The starting design is a nanobody that sits against a stretch of strand and the neighbouring loops of its target, Replication factor A protein 3 from Pucciniomycotina.

Target sequence: MERPTPRVNSARLQDHIGKTVRLIGKVISLEGESALLETSDSGQVTVKLSRTSNFADVYVEVIGRVSEDLSITELASINMGDKIDMDLVEKTVELTHRHPDIFPSSE

Starting nanobody: EVQLVESGGGLVQTGGSLRLSCTASGSISNFLRMGWYRQVPGTQYELVAGIDNGGNTKYEDSVKGRFTISRDNAKNTLYLQMNSLKPEDTGMYYCAGLRAGETEESWGQGTQVTVSS

Here is the predicted structure of the unmutated complex.
């Protein structure tokens, strides 16, 4: 059984190059085929938008592949509303990475 | 800063039509969503029609089938086509939108719509 897609912040992107991740961010700008998101650790990440993308809320969750330049190529996204506790998101990201054996996995 | 300026309001008889326009001083492609709100004096603002960045629309129940929201990114303009107007549609109509990077909507000054019997 494959492990669930990891949730990351900006600091953890370089450890996931070439992998699919999930990231919650605040939409800072939309520029043609890309968006800039502010992450839970107050970083920024560029998302290369899919053709079916619809970033319509202040906060979105992006599922996508991390590129060498640490951008994320969007595979899917979820509008998350206008109010998200990003401090809680950050704590959840760090807890998940510090305690990988608590989450379901298979050998 | 972006400024939103409404136009196209006025006095119209029951059953008539109006088209409201909202022109932005900057690009509307950076808006996550935009909409038209109305206020009858002494009441809260209500969303009349909304359109998001992907073109999905939402309408208040009492205007469905009569009003159509649309946007033209090339002209930086949001429209509200209002057909089959009724006296209860009377009110001040505001254009508003939420830009990427902001947490509060930008609002226009409003345009008055008055529907007479």
């Amino acid at each position: 059984m494959e492990r669930p897609t990891p949730r990351v912040n900006s600091a953890r992107l370089q450890d996931h190059i070439g992998k699919t991740v999930r990231l919650i961010g605040k939409v800072i700008s939309l520029e043609g085929e890309s968006a800039l998101l502010e992450t839970s650790d107050s970083g920024q990440v560029t998302v290369k938008l899919s053709r079916t993308s619809n970033f319509a809320d202040v906060y979105v969750e992006v599922i996508g592949r991390v590129s060498e330049d640490l951008s994320i190529t969007e595979l899917a996204s979820i509008n998350m509303g206008d109010k998200i506790d990003m401090d809680l998101v950050e704590k959840t990201v760090e807890l998940t990475h510090r305690h990988p054996d608590i989450f379901p996995s298979s050998e | 800063e972006v400024q939103l300026v409404e136009s196209g309001g006025g006095l119209v008889q029951t059953g008539g039509s109006l088209r409201l326009s909202c022109t932005a001083s900057g690009s509307i492609s950076n808006f996550l969503r935009m909409g038209w709100y109305r206020q009858v004096p002494g009441t809260q603002y209500e969303l009349v029609a909304g359109i998001d960045n992907g073109g999905n629309t939402k309408y208040e129940d009492s205007v469905k089938g009569r009003f159509t929201i649309s946007r033209d990114n090339a002209k930086n303009t949001l429209y509200l086509q209002m057909n089959s107007l009724k006296p209860e549609d009377t009110g001040m109509y505001y254009c508003a939108g939420l830009r990427a990077g902001e947490t509060e909507e930008s609002w226009g000054q409003g345009t008055q719509v008055t529907v007479s019997s």

Residues are numbered sequentially along each chain, without an antibody numbering scheme. All structures and effects described here come from computation, and none has been confirmed by experiment.

In the binder's CDR1, Asn30 hydrogen-bonds to the backbone of target Leu30, and Leu32 rests against target Val27, Ala56 and Asp57. Binder Arg33 hydrogen-bonds to the backbone of target Ala56 and forms a salt bridge with target Asp82. In CDR2, Asp52 and the backbone of Gly54 hydrogen-bond to target Asn54, and Asp52 also touches target Ala56. In CDR3, Ala100 lies on target Val27 and Ser29, while Gly101 pairs backbone to backbone with target Val27.

Each mutant carries substitutions in the binder and is compared with the baseline, the best design up to that point.

## Position 100

The predicted consequence of leucine in place of Ala100 is weaker binding. Alanine fits against target Val27 and Ser29, whereas the leucine mutant has no reliable pose. A larger side chain may hold CDR3 too far from the target strand.

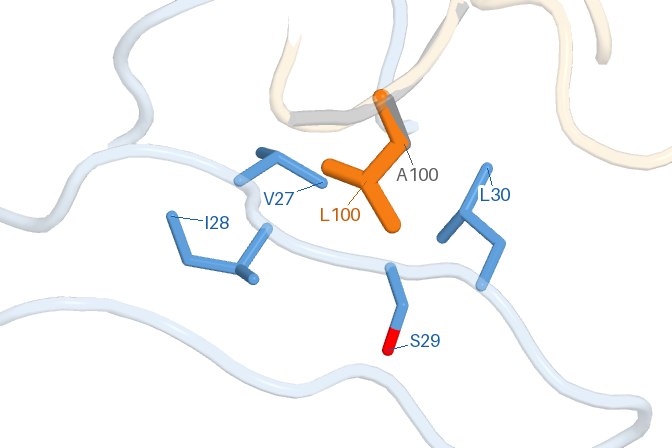
Leucine in place of Ala100, laid onto the earlier pose near target Val27, Ile28, Ser29 and Leu30, with the old side chain gray, the new one orange and the target blue. In every panel, a dashed line is a polar contact in that particular model; the text goes by what most predictions agree on, which may be fewer bonds.

## Positions 52 and 101

I'd call leucine in place of Asp52, with valine in place of Gly101, a predicted loss for binding. The mutant cannot be placed with confidence. Leucine cannot reproduce aspartate's hydrogen bond to target Asn54, and valine may disturb the backbone pairing with target Val27, but their effects cannot be separated here.

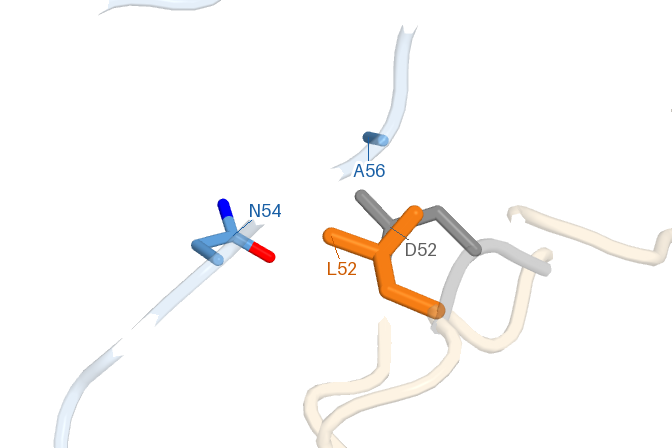
Leucine in place of Asp52, with target Asn54 and Ala56.

## Positions 32 and 98

With isoleucine in place of Leu32 and tryptophan in place of Leu98, the hold on the target is expected to weaken. Binder Leu32 sits on target Val27, Ala56 and Asp57, while Leu98 only grazes target Val58 and Asp82. No dependable pose emerges for the mutant, so either isoleucine's earlier branching or tryptophan's bulk could be responsible.

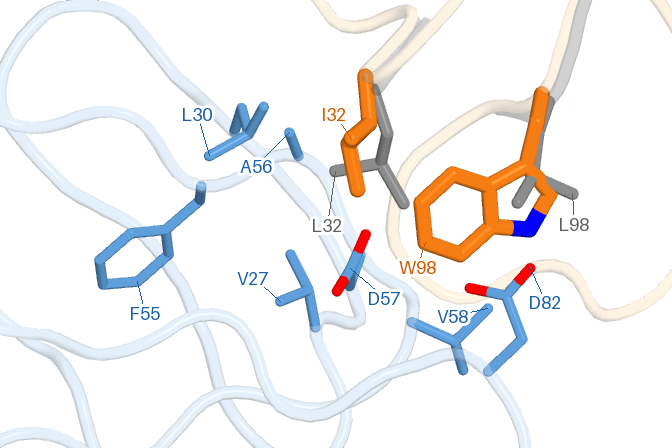
Isoleucine in place of Leu32 and tryptophan in place of Leu98, laid onto the earlier pose near target Val27, Leu30, Phe55 to Val58, and Asp82.

## Positions 98 and 103

In the mutant with valine in place of Leu98 and isoleucine in place of Thr103, the modelled interaction is weaker. Both original residues make only faint contact, Leu98 with target Val58 and Asp82, and Thr103 with target Lys26. The mutant's pose is uncertain, and these light contacts do not explain the loss.

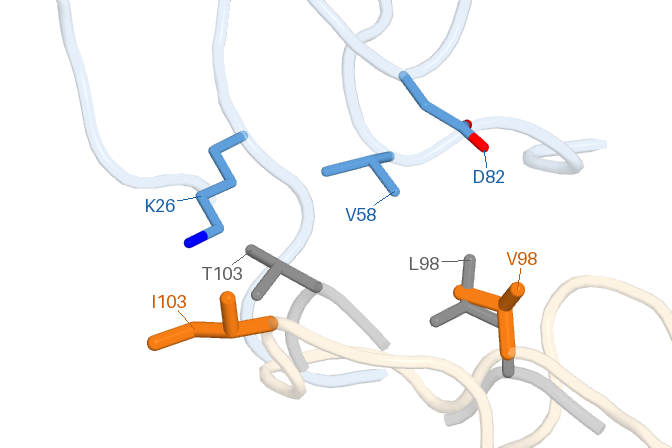
Valine in place of Leu98 and isoleucine in place of Thr103, with target Lys26, Val58 and Asp82.

## Position 53

Tryptophan in place of Asn53 has the predicted consequence of stronger binding. Asparagine merely brushes target Leu30, Asn54 and Phe55, whereas the indole ring lies against target Leu30 and Leu49. Binder Leu32 also gains contact with target Phe55, and binder Ala100 with target Leu30. Covering this hydrophobic patch seems to outweigh the loss of binder Asn30's hydrogen bond. This mutant becomes the baseline.

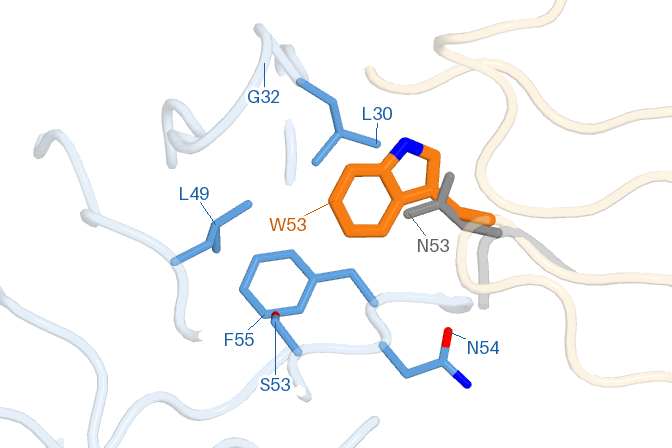
Tryptophan in place of Asn53, with target residues including Leu30, Leu49 and Phe55.

## Positions 53 and 103

I'd count phenylalanine in place of Trp53, with serine in place of Thr103, as a predicted gain. The smaller ring still covers target Leu30 and Leu49. Serine, like threonine, skims target Lys26 and Val58, and now Asp82 too. The contacts change too little to explain the gain or assign it to either substitution. Both are carried forward.

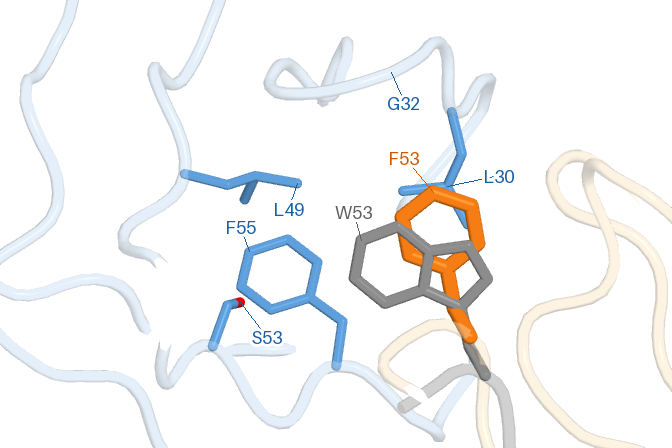
Phenylalanine in place of Trp53, with target residues including Leu30, Leu49 and Phe55.

## Position 32

When tyrosine takes the place of Leu32, predicted binding weakens sharply. Leucine now nests among target Val27, Leu30, Phe55 and Ala56, and the tyrosine mutant finds no convincing pose. This largely nonpolar site probably lacks room for a rigid ring tipped with a hydroxyl.

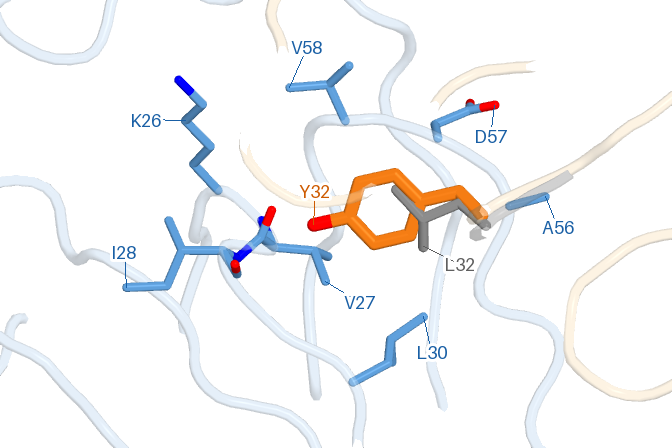
Tyrosine in place of Leu32, laid onto the earlier pose near target residues including Val27, Leu30 and Ala56.

## Positions 53 and 56

In the mutant with asparagine in place of Phe53 and arginine in place of Asn56, the computed interaction is far weaker. Asparagine touches target Leu30 but misses Leu49, and the contacts of binder Leu32 with target Phe55 and binder Ala100 with target Leu30 disappear. Arginine leans on target Asn54, which Asn56 only grazed, and binder Gly101 gains a backbone hydrogen bond to target Ile28. Losing the ring is a plausible cause, given the earlier gain at position 53, although arginine may contribute.

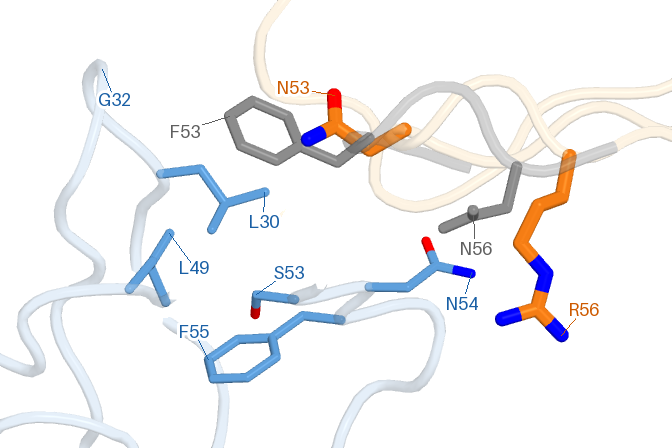
Asparagine in place of Phe53 and arginine in place of Asn56, with target residues including Leu30, Leu49 and Asn54.

## Position 31

The expected consequence of proline in place of Phe31 is weaker binding. Phenylalanine's slight contact with target Leu30 goes, as does the packing of binder Ala100 on that residue. Proline restricts the backbone and lacks an amide hydrogen, so it may reshape CDR1 next to the closely fitted binder Leu32.

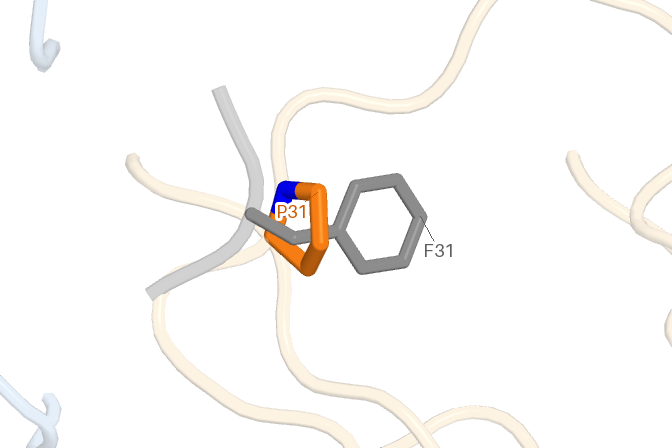
Proline in place of Phe31, with no target residue close enough to be drawn.

## Positions 57 and 102

I'd call lysine in place of Thr57, with leucine in place of Glu102, about neutral for predicted binding. Neither residue at position 57 keeps contact with the target, and leucine skims target Val58 just as glutamate does. These positions seem too peripheral for the charge changes to matter, and the baseline stays.

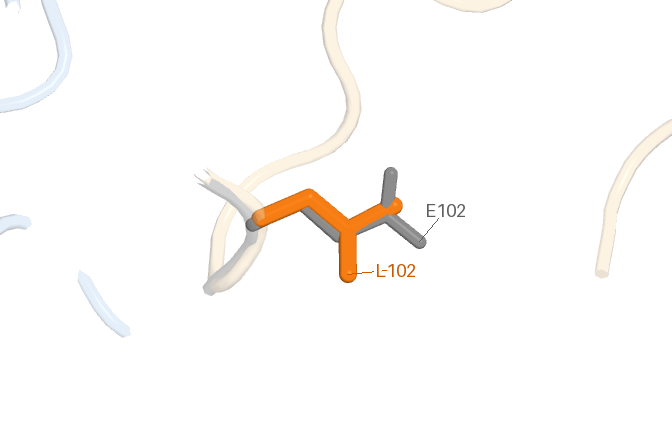
Leucine in place of Glu102, with no target residue near enough to be shown.

## Positions 52 and 103

With arginine in place of Asp52 and asparagine in place of Ser103, the interaction is expected to strengthen. Aspartate by now only brushes target Asn54, Phe55 and Ala56, whereas arginine packs against Ala56. Asparagine turns serine's faint contact with target Lys26 into a hydrogen bond, and binder Asn56 gains one to target Asn54. Either substitution may supply the benefit, and both enter the baseline.

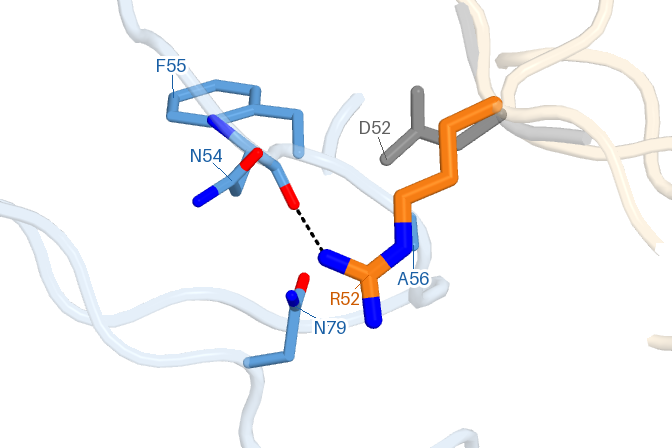
Arginine in place of Asp52, with target Asn54, Phe55, Ala56 and Asn79.

## Positions 32 and 56

In the mutant with methionine in place of Leu32 and leucine in place of Asn56, the modelled interaction is weaker. Methionine keeps the contacts with target Val27, Leu30, Phe55 and Ala56. Leucine at 56 cannot hydrogen-bond to target Asn54 and loses steady contact altogether. That is the visible loss, though methionine's flexibility could also carry a cost.

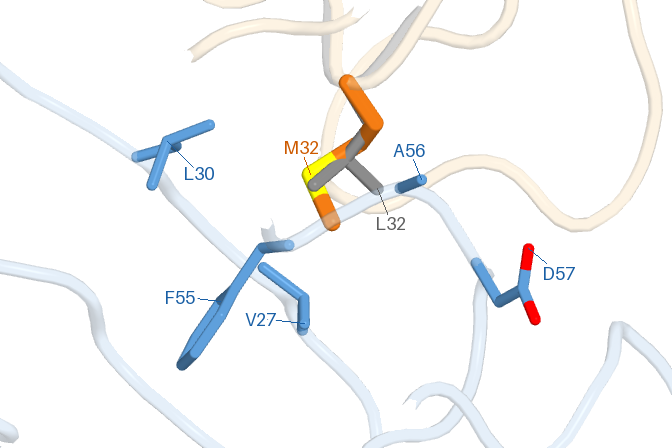
Methionine in place of Leu32, with target Val27, Leu30, Phe55, Ala56 and Asp57.

## Position 30

The predicted consequence of serine in place of Asn30 is essentially unchanged binding. Binder Asn30 no longer has its original hydrogen bond, and both small polar side chains only graze target Leu30, so little appears to be at stake. The substitution is not kept.

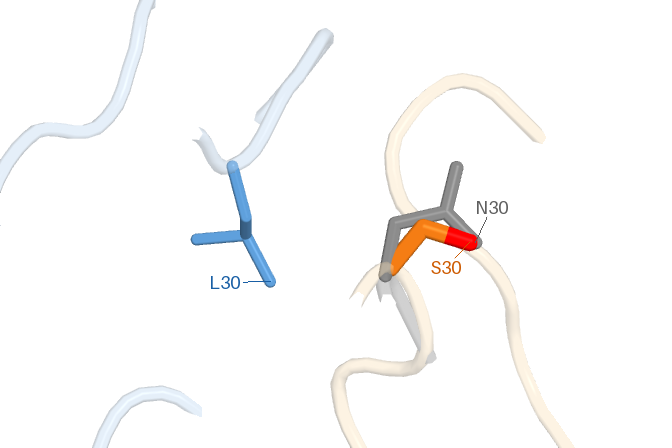
Serine in place of Asn30, beside target Leu30.

## Position 31 again

I'd judge methionine in place of Phe31 neutral for predicted binding. The faint contact with target Leu30 disappears without evident cost, which suggests that proline's effect here comes from the backbone rather than the missing ring. The baseline keeps phenylalanine.

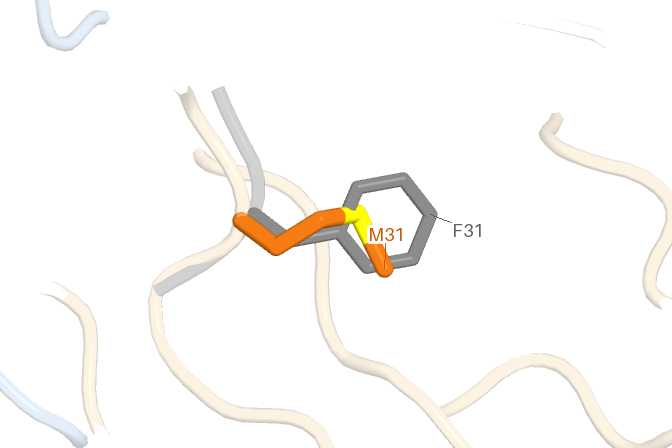
Methionine in place of Phe31, with no target residue close enough to appear.

## Positions 53 and 103 again

When tyrosine takes the place of Phe53 and glutamine that of Asn103, predicted binding stays about the same. Phenylalanine in this baseline rests on target Leu30, while tyrosine also reaches Leu49 and hydrogen-bonds to the backbone of target Gly32. Glutamine trades the hydrogen bond with target Lys26 for one to the backbone of target Asp82. The changes may be individually neutral or may cancel, and neither is kept.

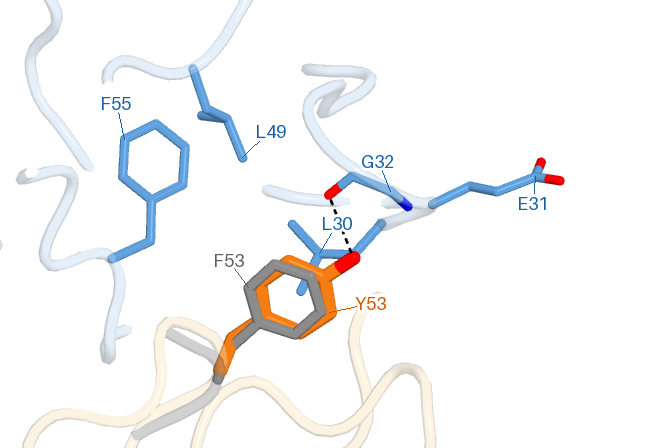
Tyrosine in place of Phe53, with target residues including Leu30, Gly32 and Leu49.

## Position 33

In the mutant with lysine in place of Arg33, the computed interaction is weaker. Arginine hydrogen-bonds to the backbone of target Ala56 and forms salt bridges with target Asp57 and Asp82. Lysine keeps the Asp57 bridge but only packs on Ala56, and binder Asn30 regaining its bond to target Leu30 does not compensate. The broad guanidinium group can engage several partners at once, so positive charge alone seems insufficient.

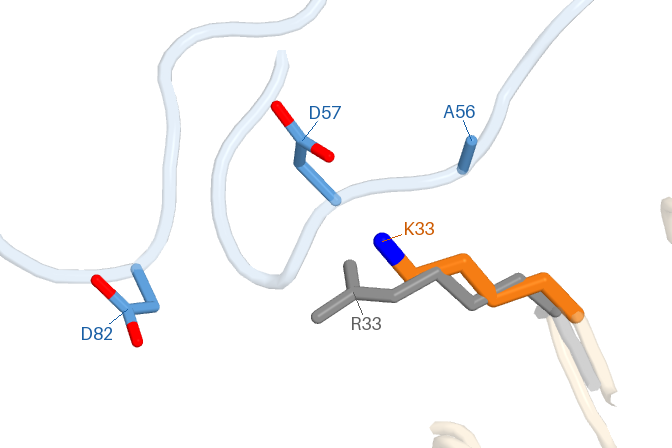
Lysine in place of Arg33, with target Ala56, Asp57 and Asp82.

## Position 101

The predicted consequence of valine in place of Gly101 is much weaker binding. Glycine's backbone hydrogen-bonds to target Lys26 and Val27. Valine gives up these bonds for packing on target Ile28, and binder Asn103 loses its bond to Lys26 as well. A branched side chain probably prevents the close approach that glycine allows, which could also account for the earlier mutant containing this valine.

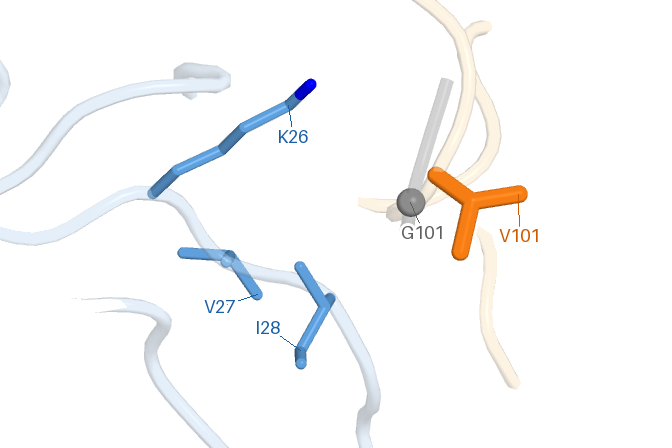
Valine in place of Gly101, with target Lys26, Val27 and Ile28.

## Positions 52 and 98

I'd call asparagine in place of Arg52, with histidine in place of Leu98, a predicted loss. The new residues still pack on target Ala56 and Val58, respectively, but their neighbours rearrange. Binder Leu32 leaves target Phe55 and picks up target Asp57 and Val58, while binder Asn56 and Asn103 lose their hydrogen bonds to target Asn54 and Lys26. This suggests a shifted interface, for which neither substitution can be singled out.

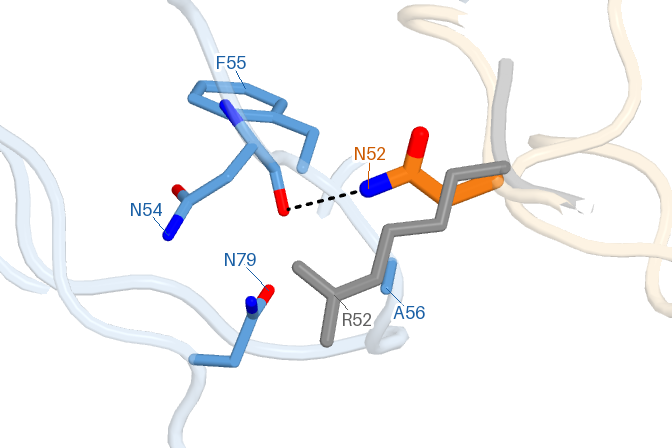
Asparagine in place of Arg52, with target Asn54, Phe55, Ala56 and Asn79.

## What the target wants from a binder

The best design has arginine in place of Asp52, phenylalanine in place of Asn53 and asparagine in place of Thr103. It is predicted to bind far better than the starting nanobody, with moderate confidence in the modelled interface.

Final nanobody: EVQLVESGGGLVQTGGSLRLSCTASGSISNFLRMGWYRQVPGTQYELVAGIRFGGNTKYEDSVKGRFTISRDNAKNTLYLQMNSLKPEDTGMYYCAGLRAGENEESWGQGTQVTVSS

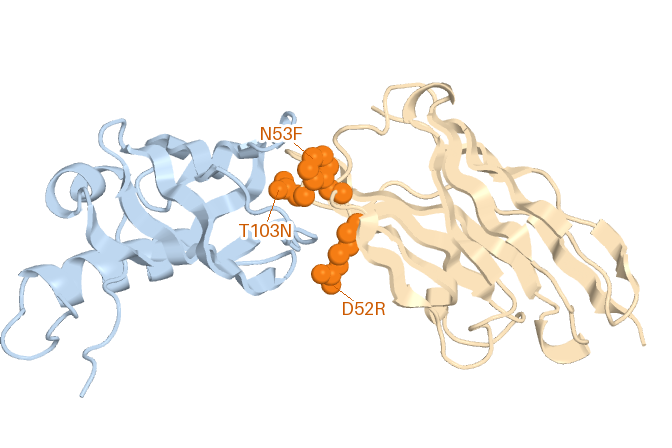
The whole final complex, with the target pale blue, the binder pale orange and the side chains that differ from the start as orange spheres.

The predictions favor a hydrophobic centre, with binder Leu32 fitted among target Val27, Leu30, Phe55 and Ala56, and an aromatic ring at binder position 53 over target Leu30. They favor binder Arg33 against the backbone of target Ala56 and the acidic Asp57 and Asp82. Along the target strand from Lys26 to Leu30, they favor a small Ala100 and a Gly101 free to form backbone hydrogen bonds.

Support comes from binder Arg52 and Leu98, packing on target Ala56 and Val58, and from binder Asn56 and Asn103, hydrogen-bonding to target Asn54 and Lys26. These preferences are less certain because the positions change only in paired substitutions. Binder positions 30, 57 and 102 tolerate the replacements tried, and position 31 accepts methionine.

The predictions argue against added bulk at binder positions 100 and 101, tyrosine at 32, proline at 31, lysine at 33 and a return to asparagine at 53.